# Editing a minibinder against an RNase A-like domain

The surface this binder covers is a stretch of beta strands flanked by loops and short helices, where hydrophobic side chains lie among polar and basic ones. The target is an RNase A-like domain-containing protein from Enterobacterales, and the binder is a helical protein of 75 residues.

Target sequence: MGQLKLLEHESIAGAKGGGHTIAKHVAKSSEELLERLARSPGLQSASTFTDLRTAEYAISRALRVNHSLIKHWAQQPASANVLELTYQAGKAVGFGYRQGGAIQLTSNSVRVVLLKKIYNGKPYYILTAYPIIR

Starting binder: MTDEELLELALKIFRAVPFNTVLQVFDDLPDEFEDPETKREYVEIMREAPKLGKKEAEERLEKLLEKEKEKEKNN

The two are predicted to dock like this:
Amino acid sequence: MGQLKLLEHESIAGAKGGGHTIAKHVAKSSEELLERLARSPGLQSASTFTDLRTAEYAISRALRVNHSLIKHWAQQPASANVLELTYQAGKAVGFGYRQGGAIQLTSNSVRVVLLKKIYNGKPYYILTAYPIIR
Amino acid sequence: MTDEELLELALKIFRAVPFNTVLQVFDDLPDEFEDPETKREYVEIMREAPKLGKKEAEERLEKLLEKEKEKEKNN
């Protein structure tokens, strides 16, 4: 079984599609997250996985525990093109801030959003994923 | 991704993701609209979405998508 390589899901120049998890939610500084909240007042939180290795671990676990659901969803031609998943990792995967808050919050859980569109030989790709801030 | 394709993706997400998380997902979408006017209209819809509620925000996205489709017919 191959390990999740998040870069294979990520959008690159010239590609039709791909996700933005690395660009938006991997190894971001506190300053980057707070600036994101300042420019997006409707956004409830901003978060980051600690690093790429942590993101790949947490997302891989989320996909693995939801394997049957994802497989069924991907095979249905009439189903919604987007699937939202959550996963409780049981340990810290990253951190973030609430809109209007200055207290750094640790996150032990992950949201993963999949788009049913062929990308890099797979029937879906990870559109975004991030640690959940409650 | 073309501007039309970006708007179609936004609508698919809007319909599939719970509204209370929709703005987080939209903030993650590519914001590389080719037409600056389309970008301004999109950003305004997203900024107002919490006040508008799901139904009205979706309707405005649908109207913007229709406007983008009309540009394609005229070109």
């Amino acid at each position: 079984m191959g390990q999740l390589k998040l870069l294979e899901h990520e959008s690159i120049a010239g590609a039709k599609g791909g996700g933005h998890t690395i660009a938006k939610h991997v190894a971001k500084s506190s300053e980057e997250l707070l600036e994101r909240l300042a420019r997006s007042p409707g956004l409830q939180s901003a978060s980051t996985f600690t690093d790429l290795r942590t993101a790949e671990y947490a997302i891989s676990r989320a996909l693995r525990v939801n394997h049957s659901l994802i497989k069924h969803w991907a095979q249905q031609p009439a189903s919604a093109n987007v699937l939202e998943l959550t996963y409780q990792a049981g340990k810290a995967v990253g951190f973030g801030y609430r809109q209007g808050g200055a207290i750094q919050l640790t996150s032990n859980s992950v949201r993963v959003v999949l788009l049913k569109k062929i990308y890099n030989g797979k029937p879906y790709y990870i559109l975004t994923a991030y640690p959940i801030i409650r | 991704m073309t501007d039309e394709e970006l708007l179609e993706l936004a609508l698919k997400i809007f319909r599939a993701v719970p509204f209370n998380t929709v703005l987080q997902v939209f903030d993650d979408l590519p914001d590389e609209f080719e037409d600056p006017e389309t970008k301004r209209e999109y950003v305004e819809i997203m900024r107002e979405a919490p006040k508008l509620g799901k139904k009205e925000a979706e309707e405005r996205l649908e109207k913007l998508l229709e406007k983008e489709k009309e540009k394609e017919k005229n070109n």

All structures and outcomes here come from a prediction model, and real binding may differ. Each mutant is built on the best design so far, the incumbent, and compared with it. Edits always name binder residues, and the residues they contact belong to the target.

## L9Y + I13L

In the binder's first helix, L9 rests on target L115 and I13 on target L127. Does binding rise after L9Y + I13L?

Prediction: No, it falls. The model cannot place this mutant confidently, so its contacts are unknown. A bulkier ring or a shifted branch may fit the hydrophobic patch poorly.

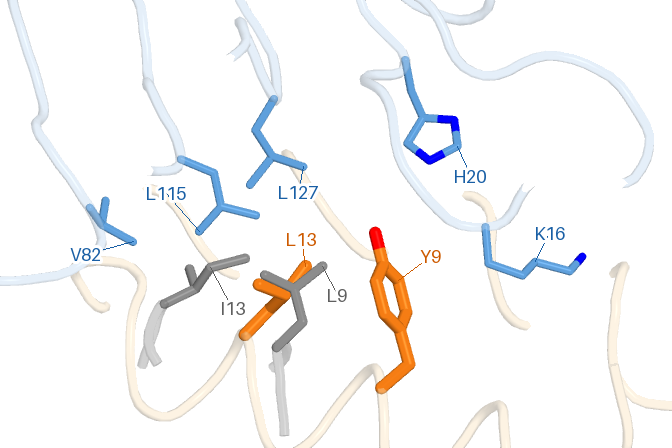
L9Y and I13L near target V82, L115 and L127, with old side chains gray, new ones orange and target residues blue. These views use one predicted model apiece and draw its polar contacts as dashes; the text follows the consensus of the predictions, so the two can differ.

## Q24K + L29Y

In the second helix, Q24 lies against target L43 and Y130, and L29 against L127. What, does Q24K + L29Y do to binding?

Prediction: Decline. No reliable pose emerges. Lysine may be unwelcome on a surface already rich in positive charge, though the tyrosine could also be responsible.

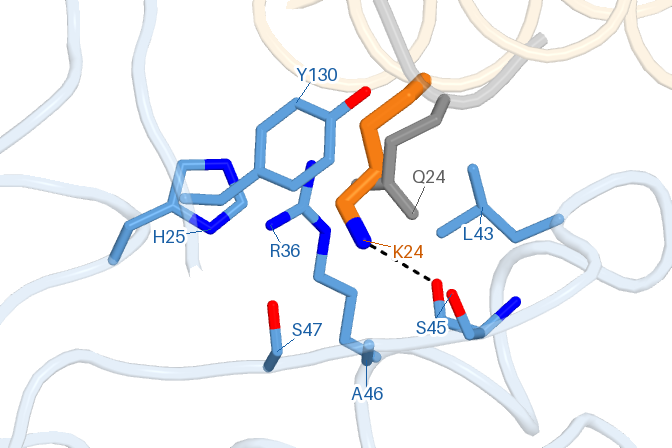
Q24K near target R36, L43 and Y130.

## K12M + Q24K

Binder K12 touches target N81, while Q24 meets L43 and Y130. Is K12M + Q24K worth pursuing?

Prediction: No, it binds worse. M12 keeps the N81 contact, but the new lysine only grazes target L43, R111 and Y130, and binder L29 leaves L127. Both Q24K mutants lose ground, which casts suspicion on the lysine.

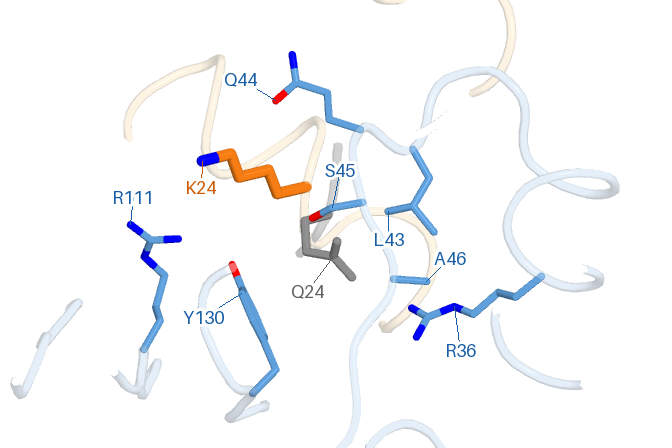
Q24K near target L43, R111 and Y130.

## D27Y + D28F

Both second-helix aspartates form salt bridges with target R36. D27 also hydrogen-bonds to target K24 and S40, and D28 to H25 and T128. Would D27Y + D28F strengthen the grip?

Prediction: No, it weakens it greatly. The model finds no convincing placement. Aromatic rings cannot replace the negative charges, so the polar network probably collapses.

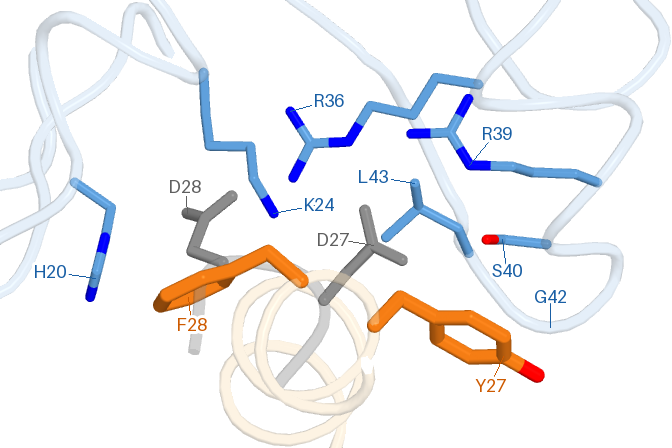
D27Y and D28F, laid onto the incumbent's pose, near target K24, R36 and S40.

## N20E + M46H

N20, in the second helix, brushes target Q44, and M46, in the third, has no stable contact. With N20E + M46H, does the binder hold on any differently?

Prediction: Yes, it holds on far better. H46 settles against target G42 and L43, and E20 lightly touches R111. Binder T21 gains a hydrogen bond to E84, and L23 reaches Q44. Extra packing and an acid near arginine may both help. This mutant becomes the incumbent.

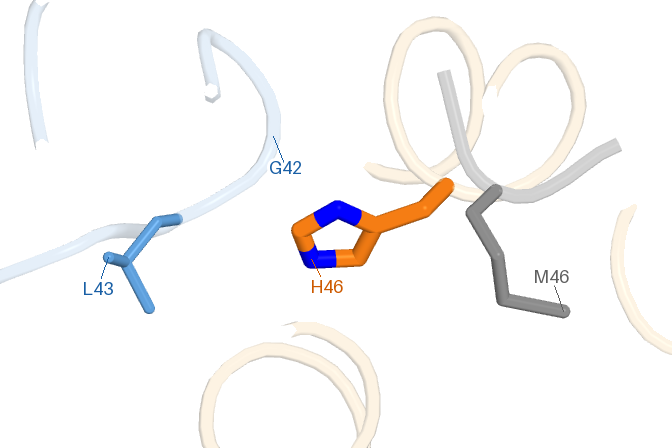
M46H beside target G42 and L43.

## L9Y + A16S

L9 sits on target L115, and A16, also in the first helix, on V82. Does L9Y + A16S raise binding?

Prediction: No, it falls steeply. Both new residues keep those partners, although binder Q24 loses a hydrogen bond to S45. The contacts explain little, but hydroxyl groups may suit these nonpolar partners poorly.

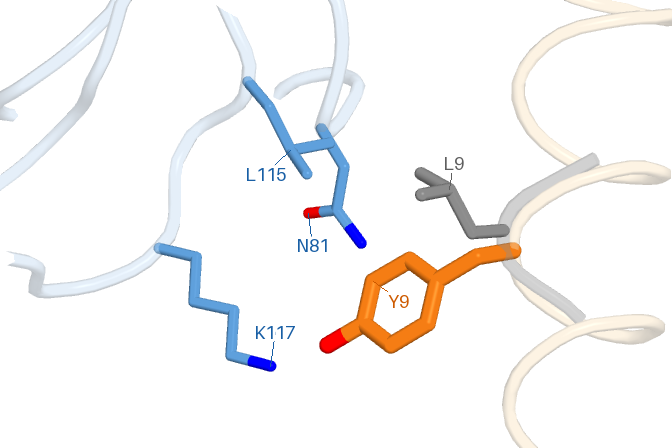
L9Y near target N81, L115 and K117.

## L23F + P50I

L23 packs against target Q44, and the third helix's P50 against G42. How would you sum up the effect of L23F + P50I?

Prediction: Steep decline. F23 shifts to target G42 and L43, and I50 scarcely reaches Q44. Binder Q24 and D28 lose hydrogen bonds to S45 and H25, and T21 loses packing on E84. The larger side chains may push the binder out of position.

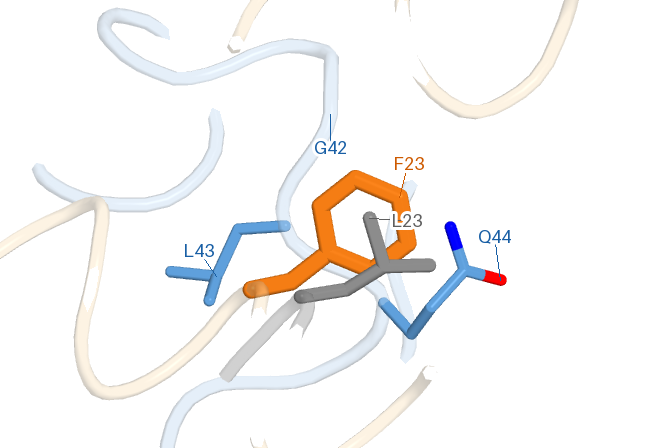
L23F near target G42, L43 and Q44.

## K12D + P18S

K12 now only skims target N81 and V82, while P18, in the loop after the first helix, rests on E84. Does K12D + P18S deserve pursuit?

Prediction: Yes, it binds better. D12 remains peripheral, but S18 hydrogen-bonds to target E84 through both backbone and side chain. Binder T21 gains a bond to R111, and V25 meets T128. Proline lacks a backbone NH, so replacing it plausibly helps, as may the added negative charge. Both edits are carried forward.

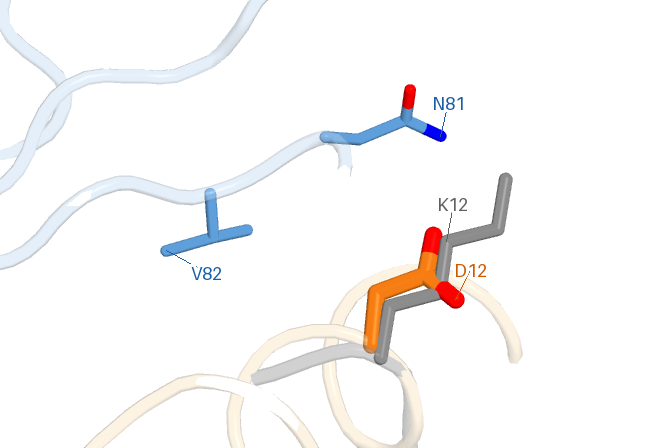
K12D near target N81 and V82.

## L23I + Q24L

L23 touches target Q44. Q24 hydrogen-bonds to the Q44 backbone and to S45, and leans on Y130. Would L23I + Q24L tighten the grip?

Prediction: No, it loosens it sharply. I23 moves to target L43, and L24 packs against H25, L43 and Y130, but binder V25, E32 and H46 each lose a contact. Leucine's packing apparently cannot repay the lost hydrogen bonds.

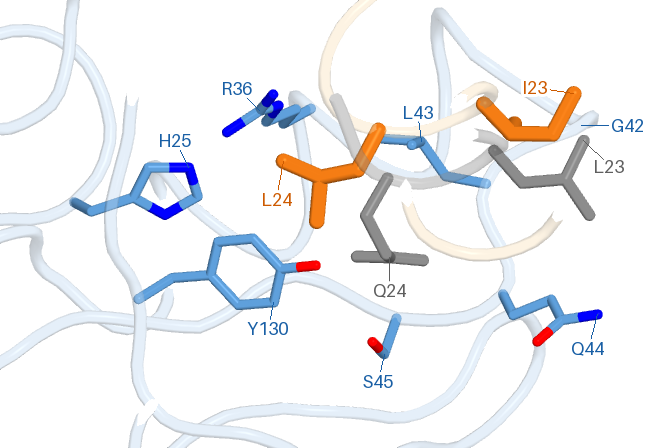
L23I and Q24L near target L43, Q44, S45 and Y130.

## D27Q + P50D

D27 pairs with target R36, bonds to S40 and touches L43, while P50 lies on G42. If we swap in D27Q + P50D, does the hold change?

Prediction: Yes, it loses much of its hold. Q27 bonds to target K24 and S40, and D50 to Q44, but position 27 gives up its salt bridge, and binder D28 and E32 lose contacts with H20. A neutral amide seems a poor substitute for the charge.

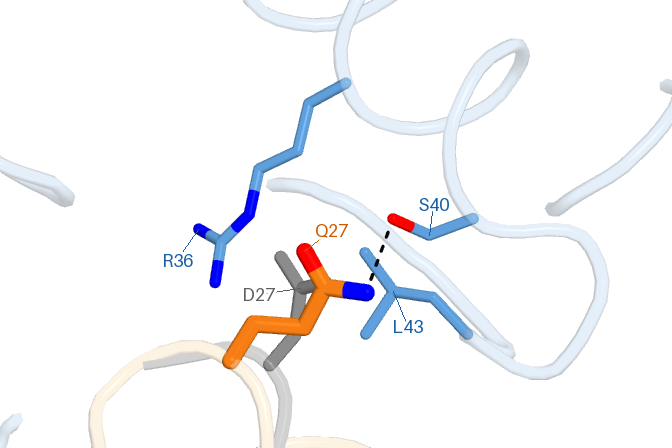
D27Q near target R36, S40 and L43.

## P30K + P50Q

P30, in the second helix, has no lasting contact in the incumbent, and P50 rests on target G42. Does binding go up with P30K + P50Q?

Prediction: Yes, it rises. K30 hydrogen-bonds to target S40, and Q50 to Q44 and the G42 backbone. Binder D28 gains packing on H25, though Q24 loses its bonds to Q44 and S45. Long polar side chains seem to supply what proline cannot offer this loop. This is the new incumbent.

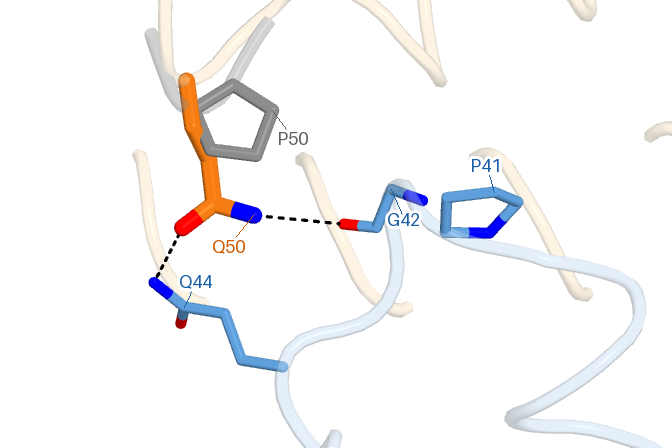
P50Q beside target P41, G42 and Q44.

## K30I + H46M

K30 bonds to target S40, and H46 covers G42 and L43. What verdict describes the effect of K30I + H46M?

Prediction: Decline. I30 makes no stable contact, and M46 shifts to target S40. Binder L9 picks up L127, but that apparently fails to offset the weaker hold on the loop.

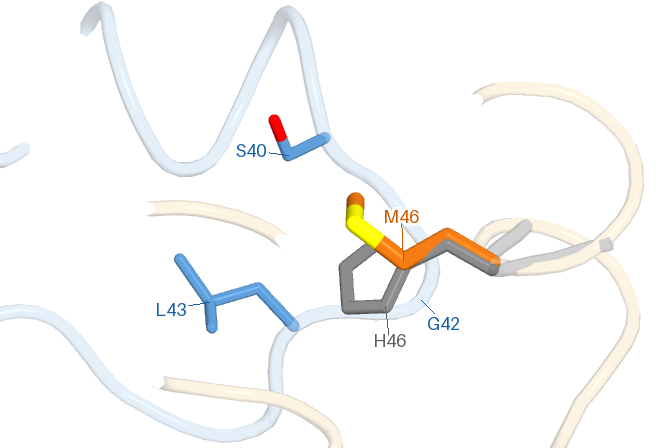
H46M near target S40, G42 and L43.

## V17H + Q50N

Loop residue V17 lies against target E84, and Q50 engages G42 and Q44. Is V17H + Q50N worth taking further?

Prediction: No, it binds worse. H17 touches target V82 and bonds to E84, and binder Q24 gains H25, but S18 and D12 lose their bonds to E84 and N81. The shorter N50 keeps both hydrogen bonds without packing on Q44. Histidine may be displacing a useful neighbour.

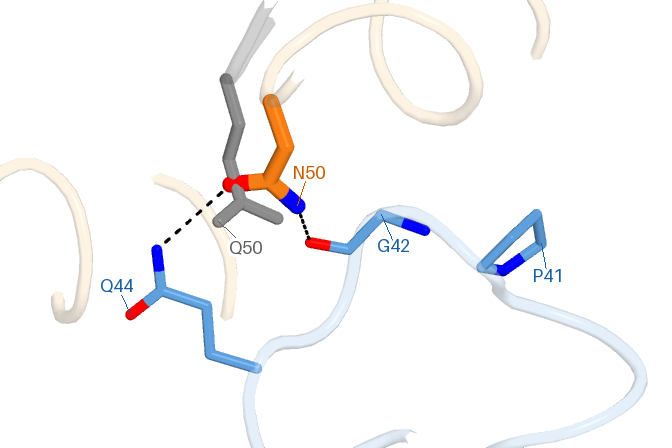
Q50N beside target P41, G42 and Q44.

## M1L + D27Y

The terminal M1 grazes target K117 and Y125, while D27 engages R36, S40 and L43. Would M1L + D27Y give a firmer grip?

Prediction: No, a far weaker one. L1 stays marginal. Y27 lies along the target loop and bonds to the G42 backbone, but its salt bridge is gone, and binder K30 and H46 lose their contacts. The ring probably crowds them out.

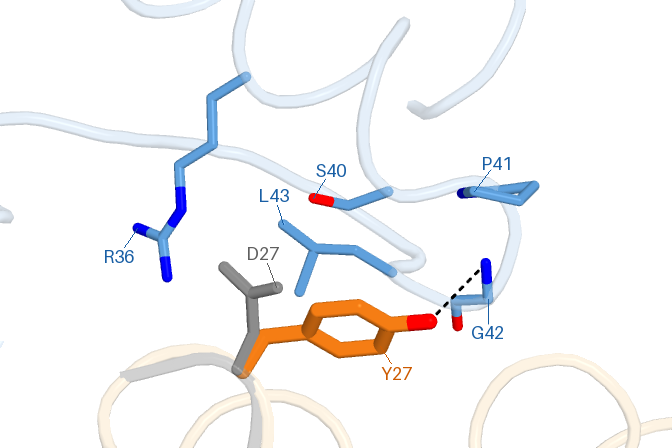
D27Y near target R36, S40, G42 and L43.

## V17L + S18G

V17 packs on target E84, and S18 bonds to it through backbone and side chain. Does the binder hold on differently with V17L + S18G?

Prediction: Not really; about the same as before. L17 spreads over target V82, E84 and V113, and G18 keeps the backbone bond. Either the serine hydroxyl matters little or the added packing compensates. The incumbent stays.

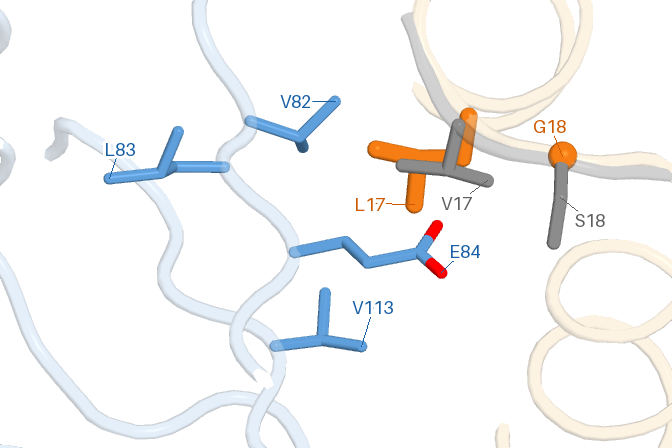
V17L and S18G near target V82, E84 and V113.

## Q24D + D28Q

Q24 leans on target Y130. D28 pairs with R36, bonds to H25 and T128, and touches K24. Does binding climb after Q24D + D28Q?

Prediction: No, it drops a long way. D24 bonds to target Y130, and Q28 keeps the H25 and T128 bonds but not the salt bridge. Binder Q50 also loses its bond to G42. Where the negative charge sits seems to matter, since the net charge is unchanged.

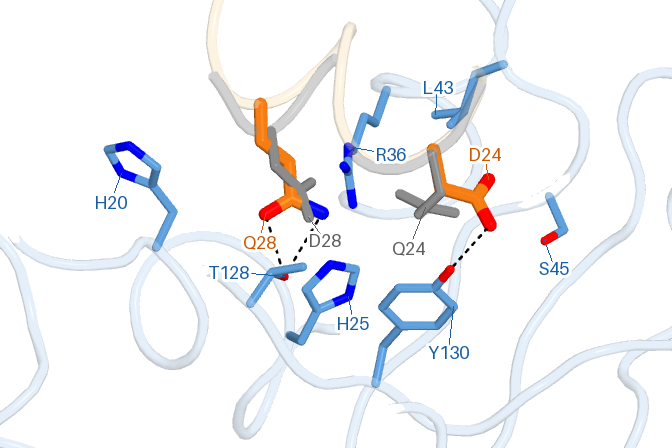
Q24D and D28Q near target H25, R36, T128 and Y130.

## L9I + D27T

L9 rests on target L115, and D27 meets R36, S40 and L43. How, briefly, does L9I + D27T affect binding?

Prediction: Large decline. I9 keeps L115, but T27 retains only L43. Binder M1 and Q24 gain packing, while D28 loses some against H25. Every mutant that replaces D27 fares far worse, which points to its salt bridge.

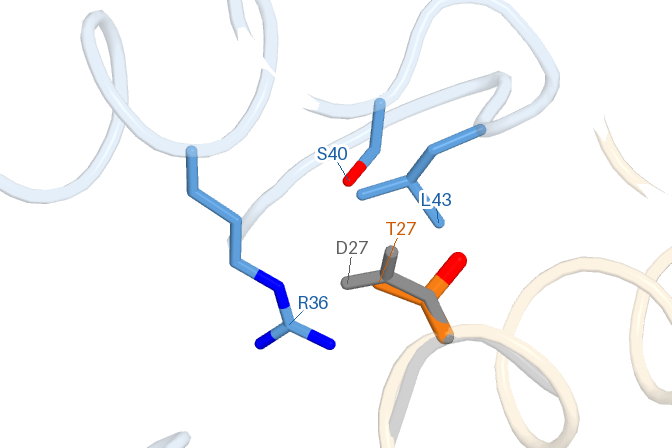
D27T near target R36, S40 and L43.

## The resulting design

The best design carries K12D + P18S + N20E + P30K + M46H + P50Q. It has a confidently modelled interface and is predicted to bind far better than the start.

Final binder: MTDEELLELALDIFRAVSFETVLQVFDDLKDEFEDPETKREYVEIHREAQKLGKKEAEERLEKLLEKEKEKEKNN

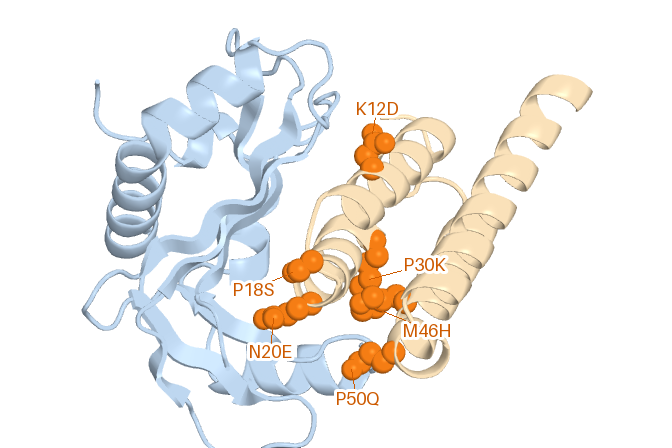
The final complex, with the target pale blue, the binder pale orange and the side chains that differ from the start as orange spheres.

## What this target wants

Above all, the predictions favor acids at binder positions 27 and 28, facing target R36. In the final model, binder E20 also pairs with target R111 and R134, and D31 with K24.

Along the target loop from S40 to Q44, they favor binder L23, H46, K30 and Q50, which combine packing with hydrogen bonds. Target E84 is served by binder T21 and a free backbone NH at position 18, and N81 by D12. Modest nonpolar side chains at binder positions 9, 13 and 16 suit target L115 and V82, and glutamine at 24 suits Y130.

The predictions argue against neutralizing either central aspartate, against aromatic rings at 9, 23 or 27, and against lysine, leucine or aspartate at 24. Because every edit comes paired with another, these preferences for single positions remain inferences.